# Designing a minibinder for a DUF6204 family protein

The binder covers a patch of strands and loops on a DUF6204 family protein from Actinomycetes. The strands display several arginines, while the loops mix hydrophobic side chains with aspartates.

Target sequence: MSDRTYRVIVRGVFADLDEARRADLLATADRHDILDAAFTDEGTLVYDRALRTFSFRCVVRQPGDGDERTAVGHACDRAAATLAGRGVGHGPLRGSATSLDDMKIRRPRR

The starting design, a helical minibinder of 87 residues: SVVVSLEFERKVQRIERLFRIVVREEGLENNEQIQMMIRQIKEELRKDSKSPKKVRETLRKAYAVLLDLGFSEKSVKRLERMVEGVL

This is the structural model for those sequences.
């Protein structure tokens, strides 16, 4: 049984940030730099000091018969949980996945 | 805050222009993650101004971000060659 590994980038917009949440996000912003973001099982939150958009880089492993949409759903759930854990509101989440097992055969973009 | 020479600042601006050319060719000039990356590249390059090794490290990270966002290896290598020409 071989699992497939997906790299998922989840994107969204911060919402309803009060002063306390904005201060917390700004205080830790240096730890969320896009240039140092890694794909992790727990997910890596990325944003800058503009506090407008964010992304979340997640690795999802699933059975080989699972599809890309399921991997995106898991990553979005994890992103939502991570933001909720910090009390951070957000708008709708969107995700895109790349299968590491399929990259040699087909590229997601030219 | 870091003070950089006018000459190095011009180099930063040329590098930004090259990134924006390639990003536009790929149709991603409005991508928020790309804009975030470009802003952060400029900030990091200014911090790196006295260290060619750190400049190249920052650029390598930027090329990796482009690949993660779906740029072709061919486009990224072309960008890398153009940037090398202004370093």
């Amino acid at each position: 049984m071989s699992d497939r590994t997906y790299r998922v980038i989840v994107r969204g917009v911060f919402a309803d940030l009060d002063e306390a949440r904005r201060a917390d996000l700004l205080a830790t912003a240096d730890r969320h730099d896009i240039l140092d973001a890694a794909f992790t099982d727990e997910g890596t939150l990325v944003y800058d000091r503009a506090l407008r958009t964010f992304s979340f880089r997640c690795v999802v492993r699933q059975p080989g018969d699972g599809d890309e949409r399921t991997a995106v759903g898991h990553a979005c759930d994890r992103a939502a949980a991570t933001l909720a854990g910090r009390g951070v509101g957000h708008g709708p989440l969107r995700g895109s996945a790349t299968s590491l097992d399929d990259m040699k055969i087909r590229r997601p973009r030219r | 805050s870091v003070v950089v020479s006018l000459e190095f600042e011009r180099k930063v601006q040329r590098i930004e222009r090259l990134f924006r050319i390639v990003v536009r060719e790929e149709g991603l000039e409005n991508n928020e993650q790309i804009q975030m990356m470009i802003r952060q590249i400029k900030e990091e390059l200014r911090k790196d101004s006295k260290s060619p090794k750190k400049v190249r490290e920052t650029l390598r990270k930027a090329y990796a971000v482009l690949l993660d966002l779906g740029f072709s290896e061919k486009s990224v290598k072309r960008l890398e060659r153009m940037v090398e020409g202004v370093l």

All structures here, and all verdicts on whether an edit strengthens, weakens or maintains binding, come from computation rather than measurement. Each variant is built on the best binder so far, the current lead, and compared with it.

1. Ile41, in the binder's second helix, rests against target Leu35. What follows from changing Ile41 to Leu? The variant comes out far behind in the prediction. No reliable bound arrangement emerges, so contacts cannot explain why so small an edit costs so much.

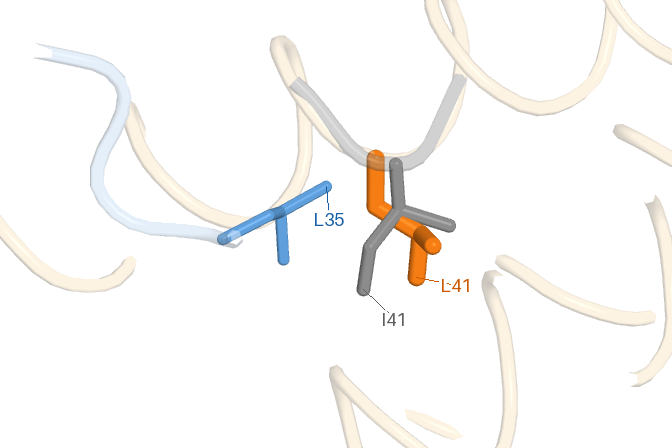
Ile41 to Leu beside target Leu35, with the old side chain gray, the new one orange and the target blue. The close-ups each come from a single predicted structure, whose polar contacts are dashed; a bond that most other predictions lack is treated as absent in the text.

2. What about combining Met36 to Trp, Gln40 to Arg, Ile41 to Leu and Glu73 to Lys? Met36 touches target Ile34, Tyr47 and Asp48; Gln40 meets target Asp33, Ile34 and Leu35; Ile41 also meets Leu35; and Glu73, in the fourth helix, grazes target Arg107. This variant is predicted to bind more tightly and becomes the current lead. The binder shifts, Trp36 adds target Val46, and Arg40 forms a salt bridge with Asp33, while Leu41 and Lys73 make little contact. Binder Glu44 also loses its close approach to the like-charged Asp33. Better charge matching may help, but no single edit can be credited.

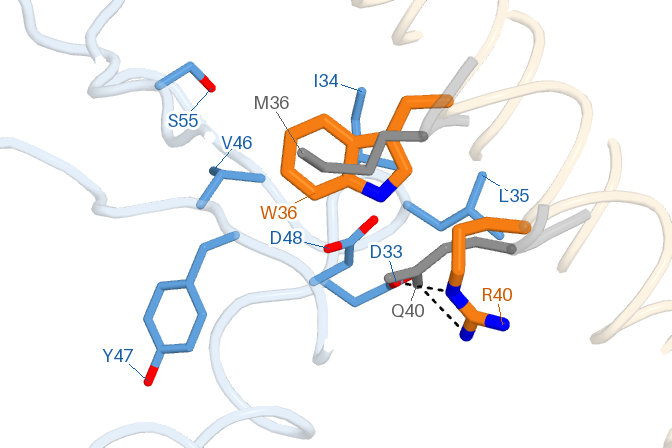
Met36 to Trp and Gln40 to Arg, with target Asp33, Ile34, Leu35, Val46, Tyr47 and Asp48.

3. In the third helix, Asp68 pairs with target Arg7 and leans on target Phe39. Does Asp68 to Glu, which keeps the charge, matter? Predicted binding is weaker. Glu68 retains Phe39 but loses the salt bridge, probably because the extra carbon misplaces its carboxylate.

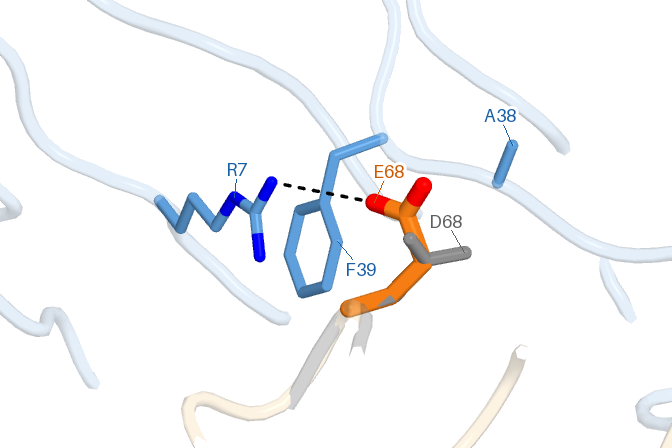
Asp68 to Glu, with target Arg7 and Phe39.

4. How do Glu26 to Arg, Met37 to Phe, Lys61 to Asn and Asp68 to Ser fare together? Glu26 brushes target Arg107 and Pro108, Met37 touches target Ile34 and Leu35, and Lys61 and Asp68 pair with target Asp36 and Arg7, respectively. The prediction puts this variant far behind, with no dependable placement. Removing two salt bridges is a plausible cause, though the edits cannot be separated.

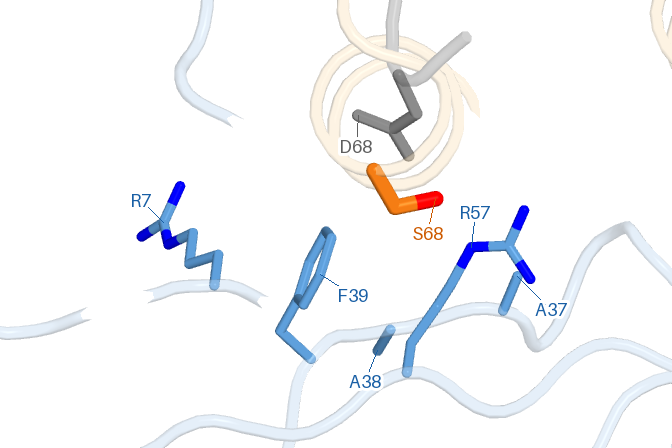
Asp68 to Ser, with target Arg7, Phe39 and Arg57.

5. Trp36 lies against target Ile34, Val46, Tyr47 and Asp48. What does a smaller ring, Trp36 to Tyr, do? Predicted binding is about the same, and Trp stays. Tyr36 gives up Val46 but hydrogen-bonds to the backbone of Tyr47, perhaps an even trade.

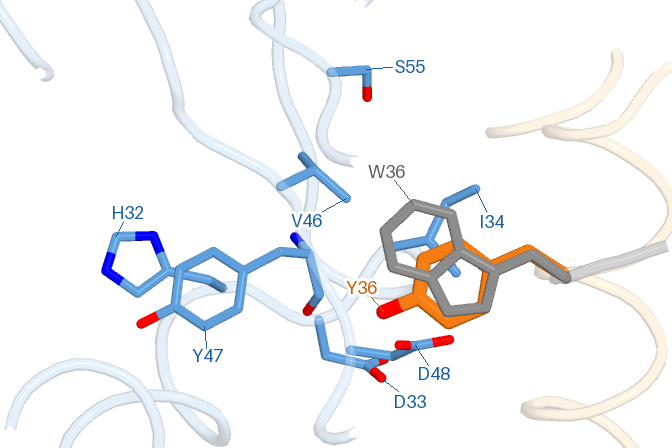
Trp36 to Tyr, with target Ile34, Val46, Tyr47 and Asp48.

6. Given that Asp68 contacts both Arg7 and the aromatic Phe39 on the target, how does Asp68 to Leu fare? It comes out behind in the prediction. Leu68 keeps only Phe39. As with glutamate, the missing salt bridge is the likely cost.

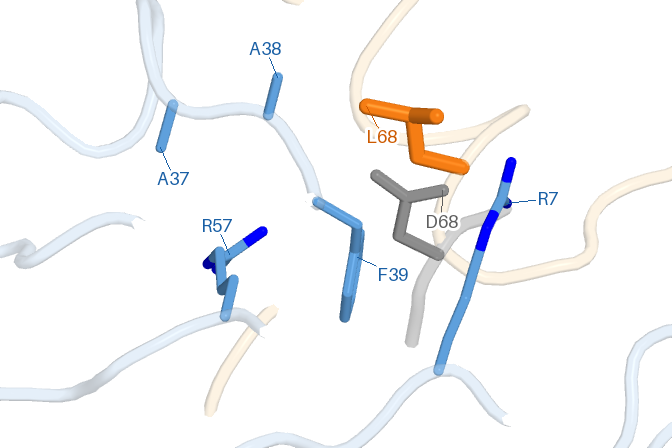
Asp68 to Leu, with target Arg7 and Phe39.

7. Leu69, in the third helix, only skims target Ile9, Arg57 and Arg106. What happens with Leu69 to Glu? The variant comes out ahead in the prediction and is carried forward. Glu69 forms salt bridges with target Arg11 and Arg57, suggesting that an acid suits these positively charged strands. The binder also shifts, pairing its Glu32 with target Arg52.

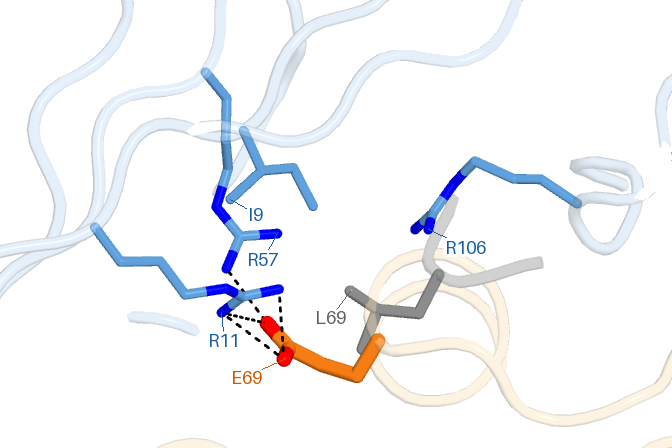
Leu69 to Glu, with target Ile9, Arg11, Arg57 and Arg106.

8. Arg40 pairs with target Asp33 and lies along target Ile34 and Leu35. What is the effect of Arg40 to Asn? The variant is predicted to bind far more weakly. Asn40 hydrogen-bonds to Asp33 and keeps Leu35, but the binder moves and its Gln33 loses a hydrogen bond to target Arg57. A short, neutral side chain seems to anchor this loop less well.

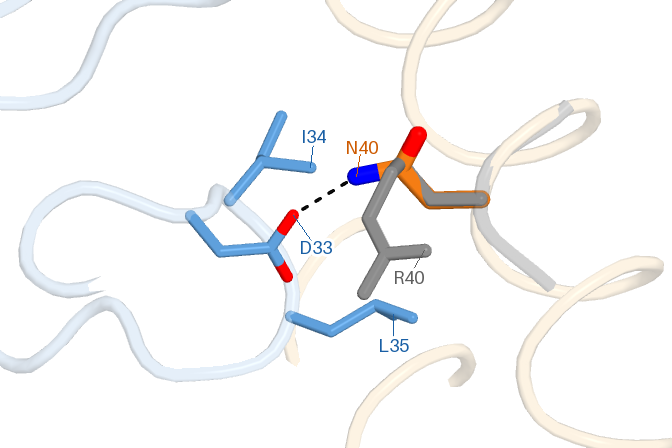
Arg40 to Asn, with target Asp33, Ile34 and Leu35.

9. With Glu69 bridging target Arg11 and Arg57, what does Glu69 to Asn bring? It falls behind in the prediction. Asn69 scarcely reaches either arginine, and binder Met37 loses target Leu35. The result supports a role for negative charge here.

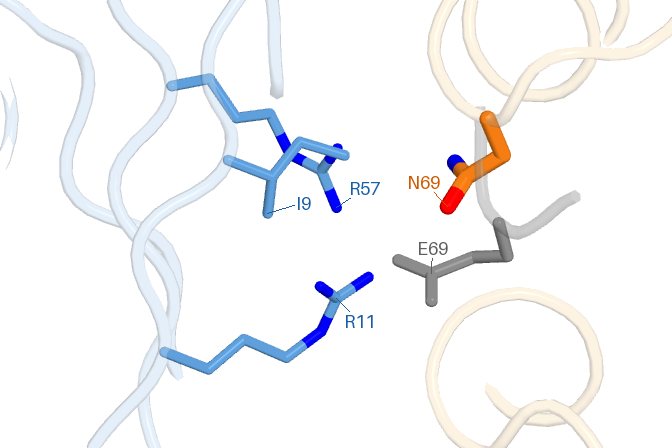
Glu69 to Asn, with target Ile9, Arg11 and Arg57.

10. Lys61, in the third helix, touches target Leu35 and pairs with target Asp36. How does Lys61 to Phe compare? Predicted binding is far weaker, and the binder has no trustworthy position. Lysine presumably serves both neighbours, offering carbon to one and charge to the other, which a rigid, neutral ring cannot do.

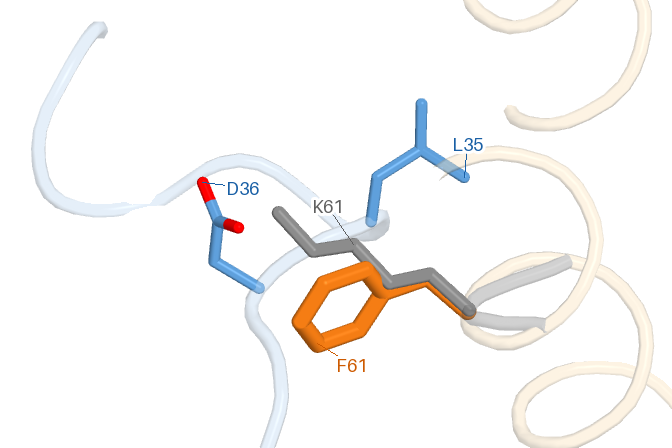
Lys61 to Phe, with target Leu35 and Asp36.

11. What comes of Gln33 to Ile, Arg40 to Lys, Glu44 to Tyr and Ser72 to Glu together? Gln33 touches target Ile34 and hydrogen-bonds to target Ser55 and Arg57, Arg40 pairs with target Asp33, Glu44 touches target Leu35, and Ser72 has no lasting partner. This variant lands far behind in the prediction. Lys40 keeps the salt bridge, Tyr44 adds hydrogen bonds to target Asp33 and Asp36, and Glu72 stays free. Ile33 loses glutamine's hydrogen bonds, a possible contributor that this combination cannot isolate.

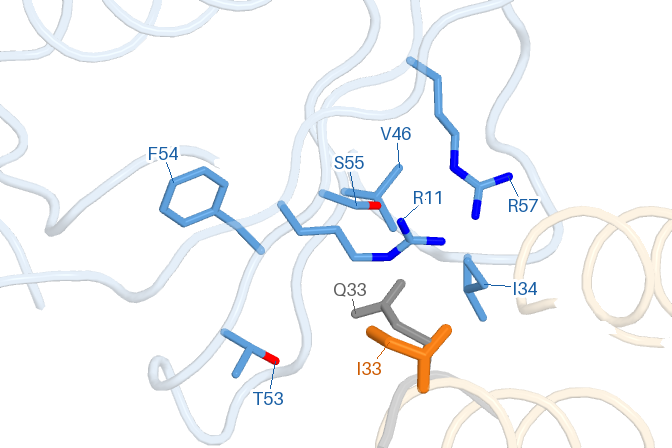
Gln33 to Ile, with target Ile34, Ser55 and Arg57.

12. And Gln33 to Tyr, Trp36 to Asn, Arg40 to Phe and Leu67 to Tyr? Gln33 bonds to target Ser55 and Arg57, Trp36 and Arg40 both contact target Asp33 and Ile34, and Leu67 grazes target Arg107. The variant is predicted to bind far more weakly, and no convincing complex forms. Disturbing hydrogen bonds, packing and a salt bridge at once probably asks too much of the second helix.

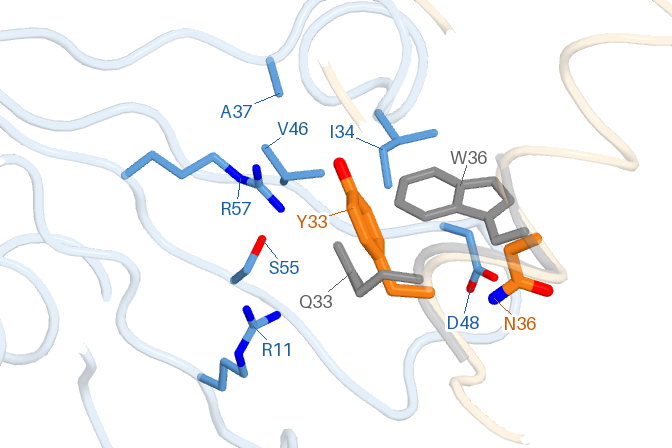
Gln33 to Tyr and Trp36 to Asn, with target Ile34, Asp48, Ser55 and Arg57.

13. Ser72 sits in a binder loop with no regular target contact. Does Ser72 to Asp make a difference? The two come out about level in the prediction, so Ser stays. Asp72 finds no partner either, which likely explains the tie.

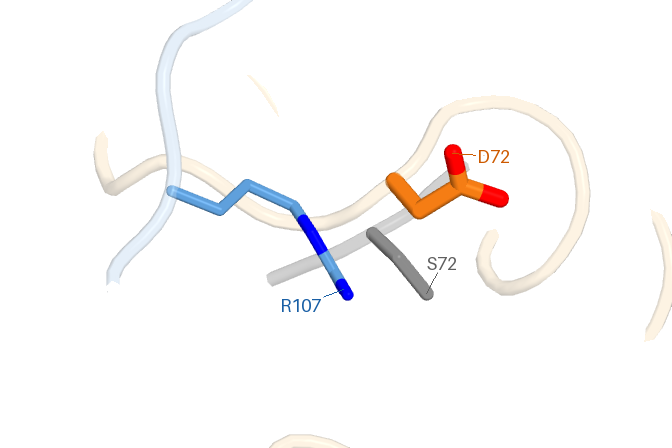
Ser72 to Asp, with target Arg107.

14. Glu44, in the second helix, touches target Leu35. What does the bulkier Glu44 to Trp do? It is predicted to bind more weakly. Yet Trp44 lies against target Asp33, Leu35 and Asp36 and hydrogen-bonds to Asp33, while binder Trp36 gains a hydrogen bond to target Asp48. These added contacts leave the loss unexplained.

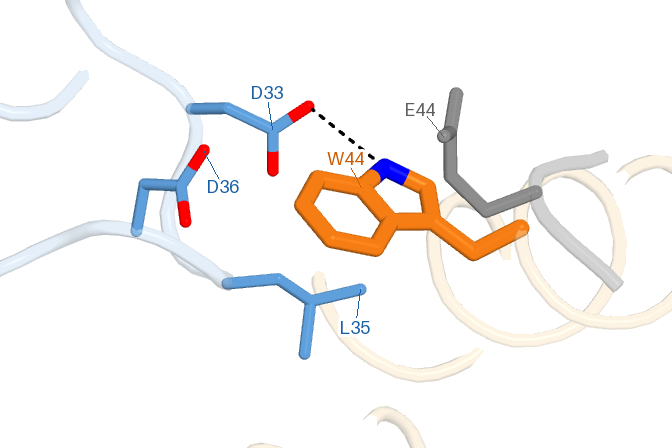
Glu44 to Trp, with target Asp33, Leu35 and Asp36.

15. Trp36 now spans target Asp33, Ile34, Val46, Tyr47 and Asp48. What about Trp36 to Met, restoring the starting residue? The variant comes out far ahead in the prediction and becomes the current lead. Met36 keeps Ile34, Tyr47 and Asp48, while binder Glu32 and Gln33 settle against target Thr53 and Ser55, respectively. A flexible chain may let the helix seat better than either aromatic ring does.

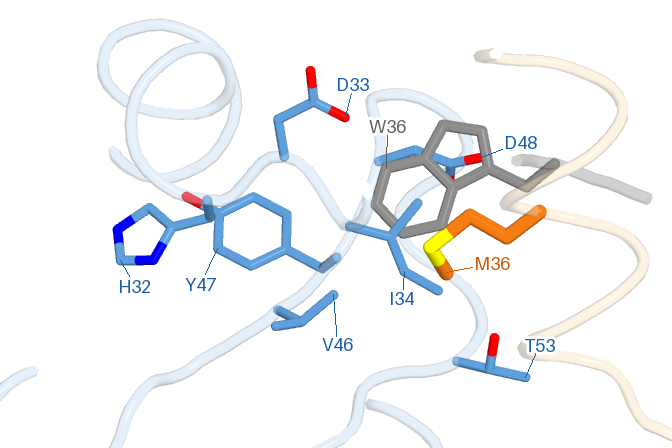
Trp36 to Met, with target Ile34, Tyr47, Asp48 and Thr53.

16. Gln33 touches target Ile34 and hydrogen-bonds to target Ser55 and Arg57. How does the shorter Gln33 to Ser fare? Predicted binding hardly changes, and Gln stays. Ser33 hydrogen-bonds to target Arg11 and Arg57, suggesting that more than one polar side chain can engage these strands.

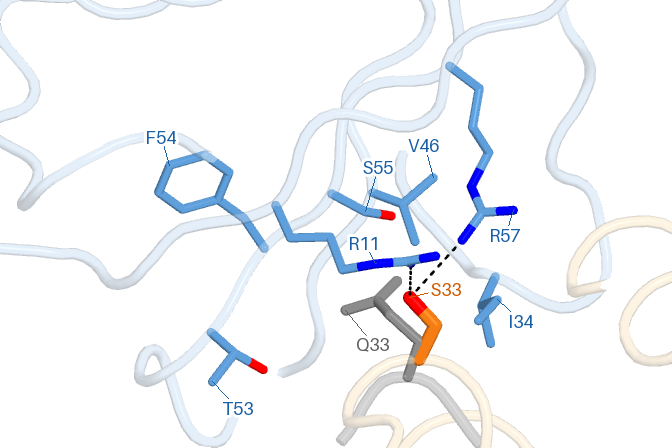
Gln33 to Ser, with target Arg11, Ser55 and Arg57.

17. Glu69 reaches target Arg11 and Arg57. Does shortening it, Glu69 to Asp, matter? The prediction is roughly a tie, and Glu is kept. Asp69 pairs only with Arg57, so the charge appears to count for more than reaching both arginines.

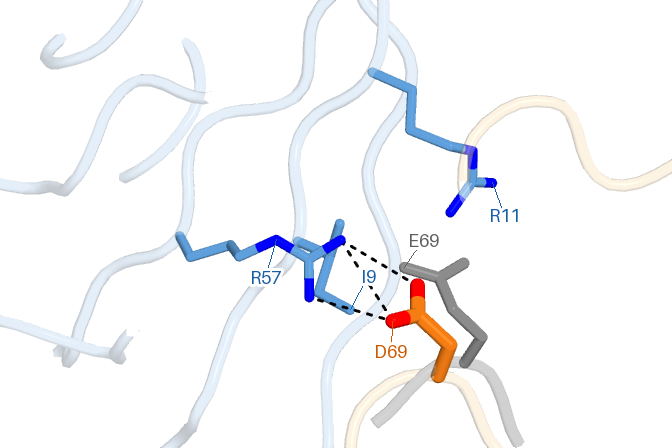
Glu69 to Asp, with target Ile9, Arg11 and Arg57.

18. Glu16, in the first helix, has no consistent target contact. What follows from Glu16 to Asp? Predicted binding is essentially unchanged, and the current lead stands. Asp16 also lacks a partner, presumably because it lies away from the interface.

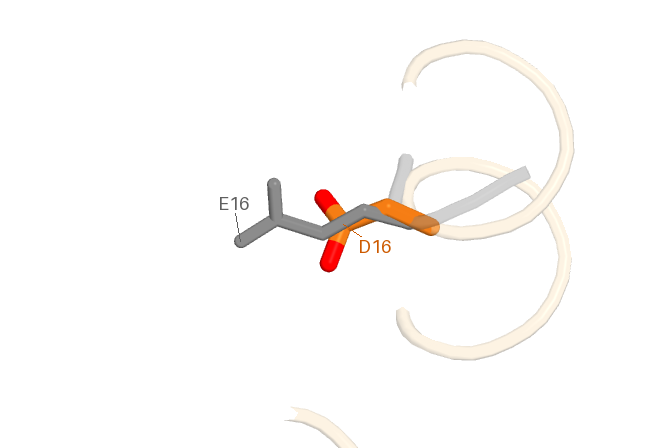
Glu16 to Asp, with no target residue near enough to draw.

The best design overall is variant 15, which is predicted to bind far more tightly than the start. It carries Gln40 to Arg, Ile41 to Leu, Leu69 to Glu and Glu73 to Lys.

Final sequence: SVVVSLEFERKVQRIERLFRIVVREEGLENNEQIQMMIRRLKEELRKDSKSPKKVRETLRKAYAVLLDEGFSKKSVKRLERMVEGVL

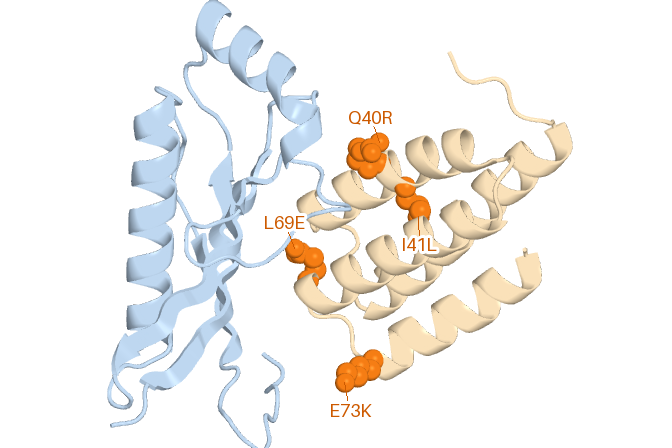
The final complex, with the target pale blue, the binder pale orange and side chains that differ from the start as orange spheres.

What, then, does this target want? The predictions favor a binder whose second and third helices cover target Ile34 and Leu35 and match the charges around them. On the acidic loops, binder Arg40 pairs with target Asp33, binder Lys61 with target Asp36, and binder Arg39, never varied here, with target Asp48. Facing the strand arginines, the predictions favor an acid of either length at binder position 69 and a hydrogen-bonding Gln or Ser at 33. Flexible Met is preferred to Trp at binder position 36. At 68, Asp is preferred to Glu or Leu, although the final model shows it only against target Phe39, without the earlier salt bridge.

The predictions argue against removing the charges at binder positions 40, 61 and 69, or placing Trp at 44. Leu at 41 calls for caution, since it fares very poorly alone yet is tolerated alongside other edits. Extra contacts are no guarantee on this surface, where a larger side chain can touch more of the target and still be predicted to bind more weakly.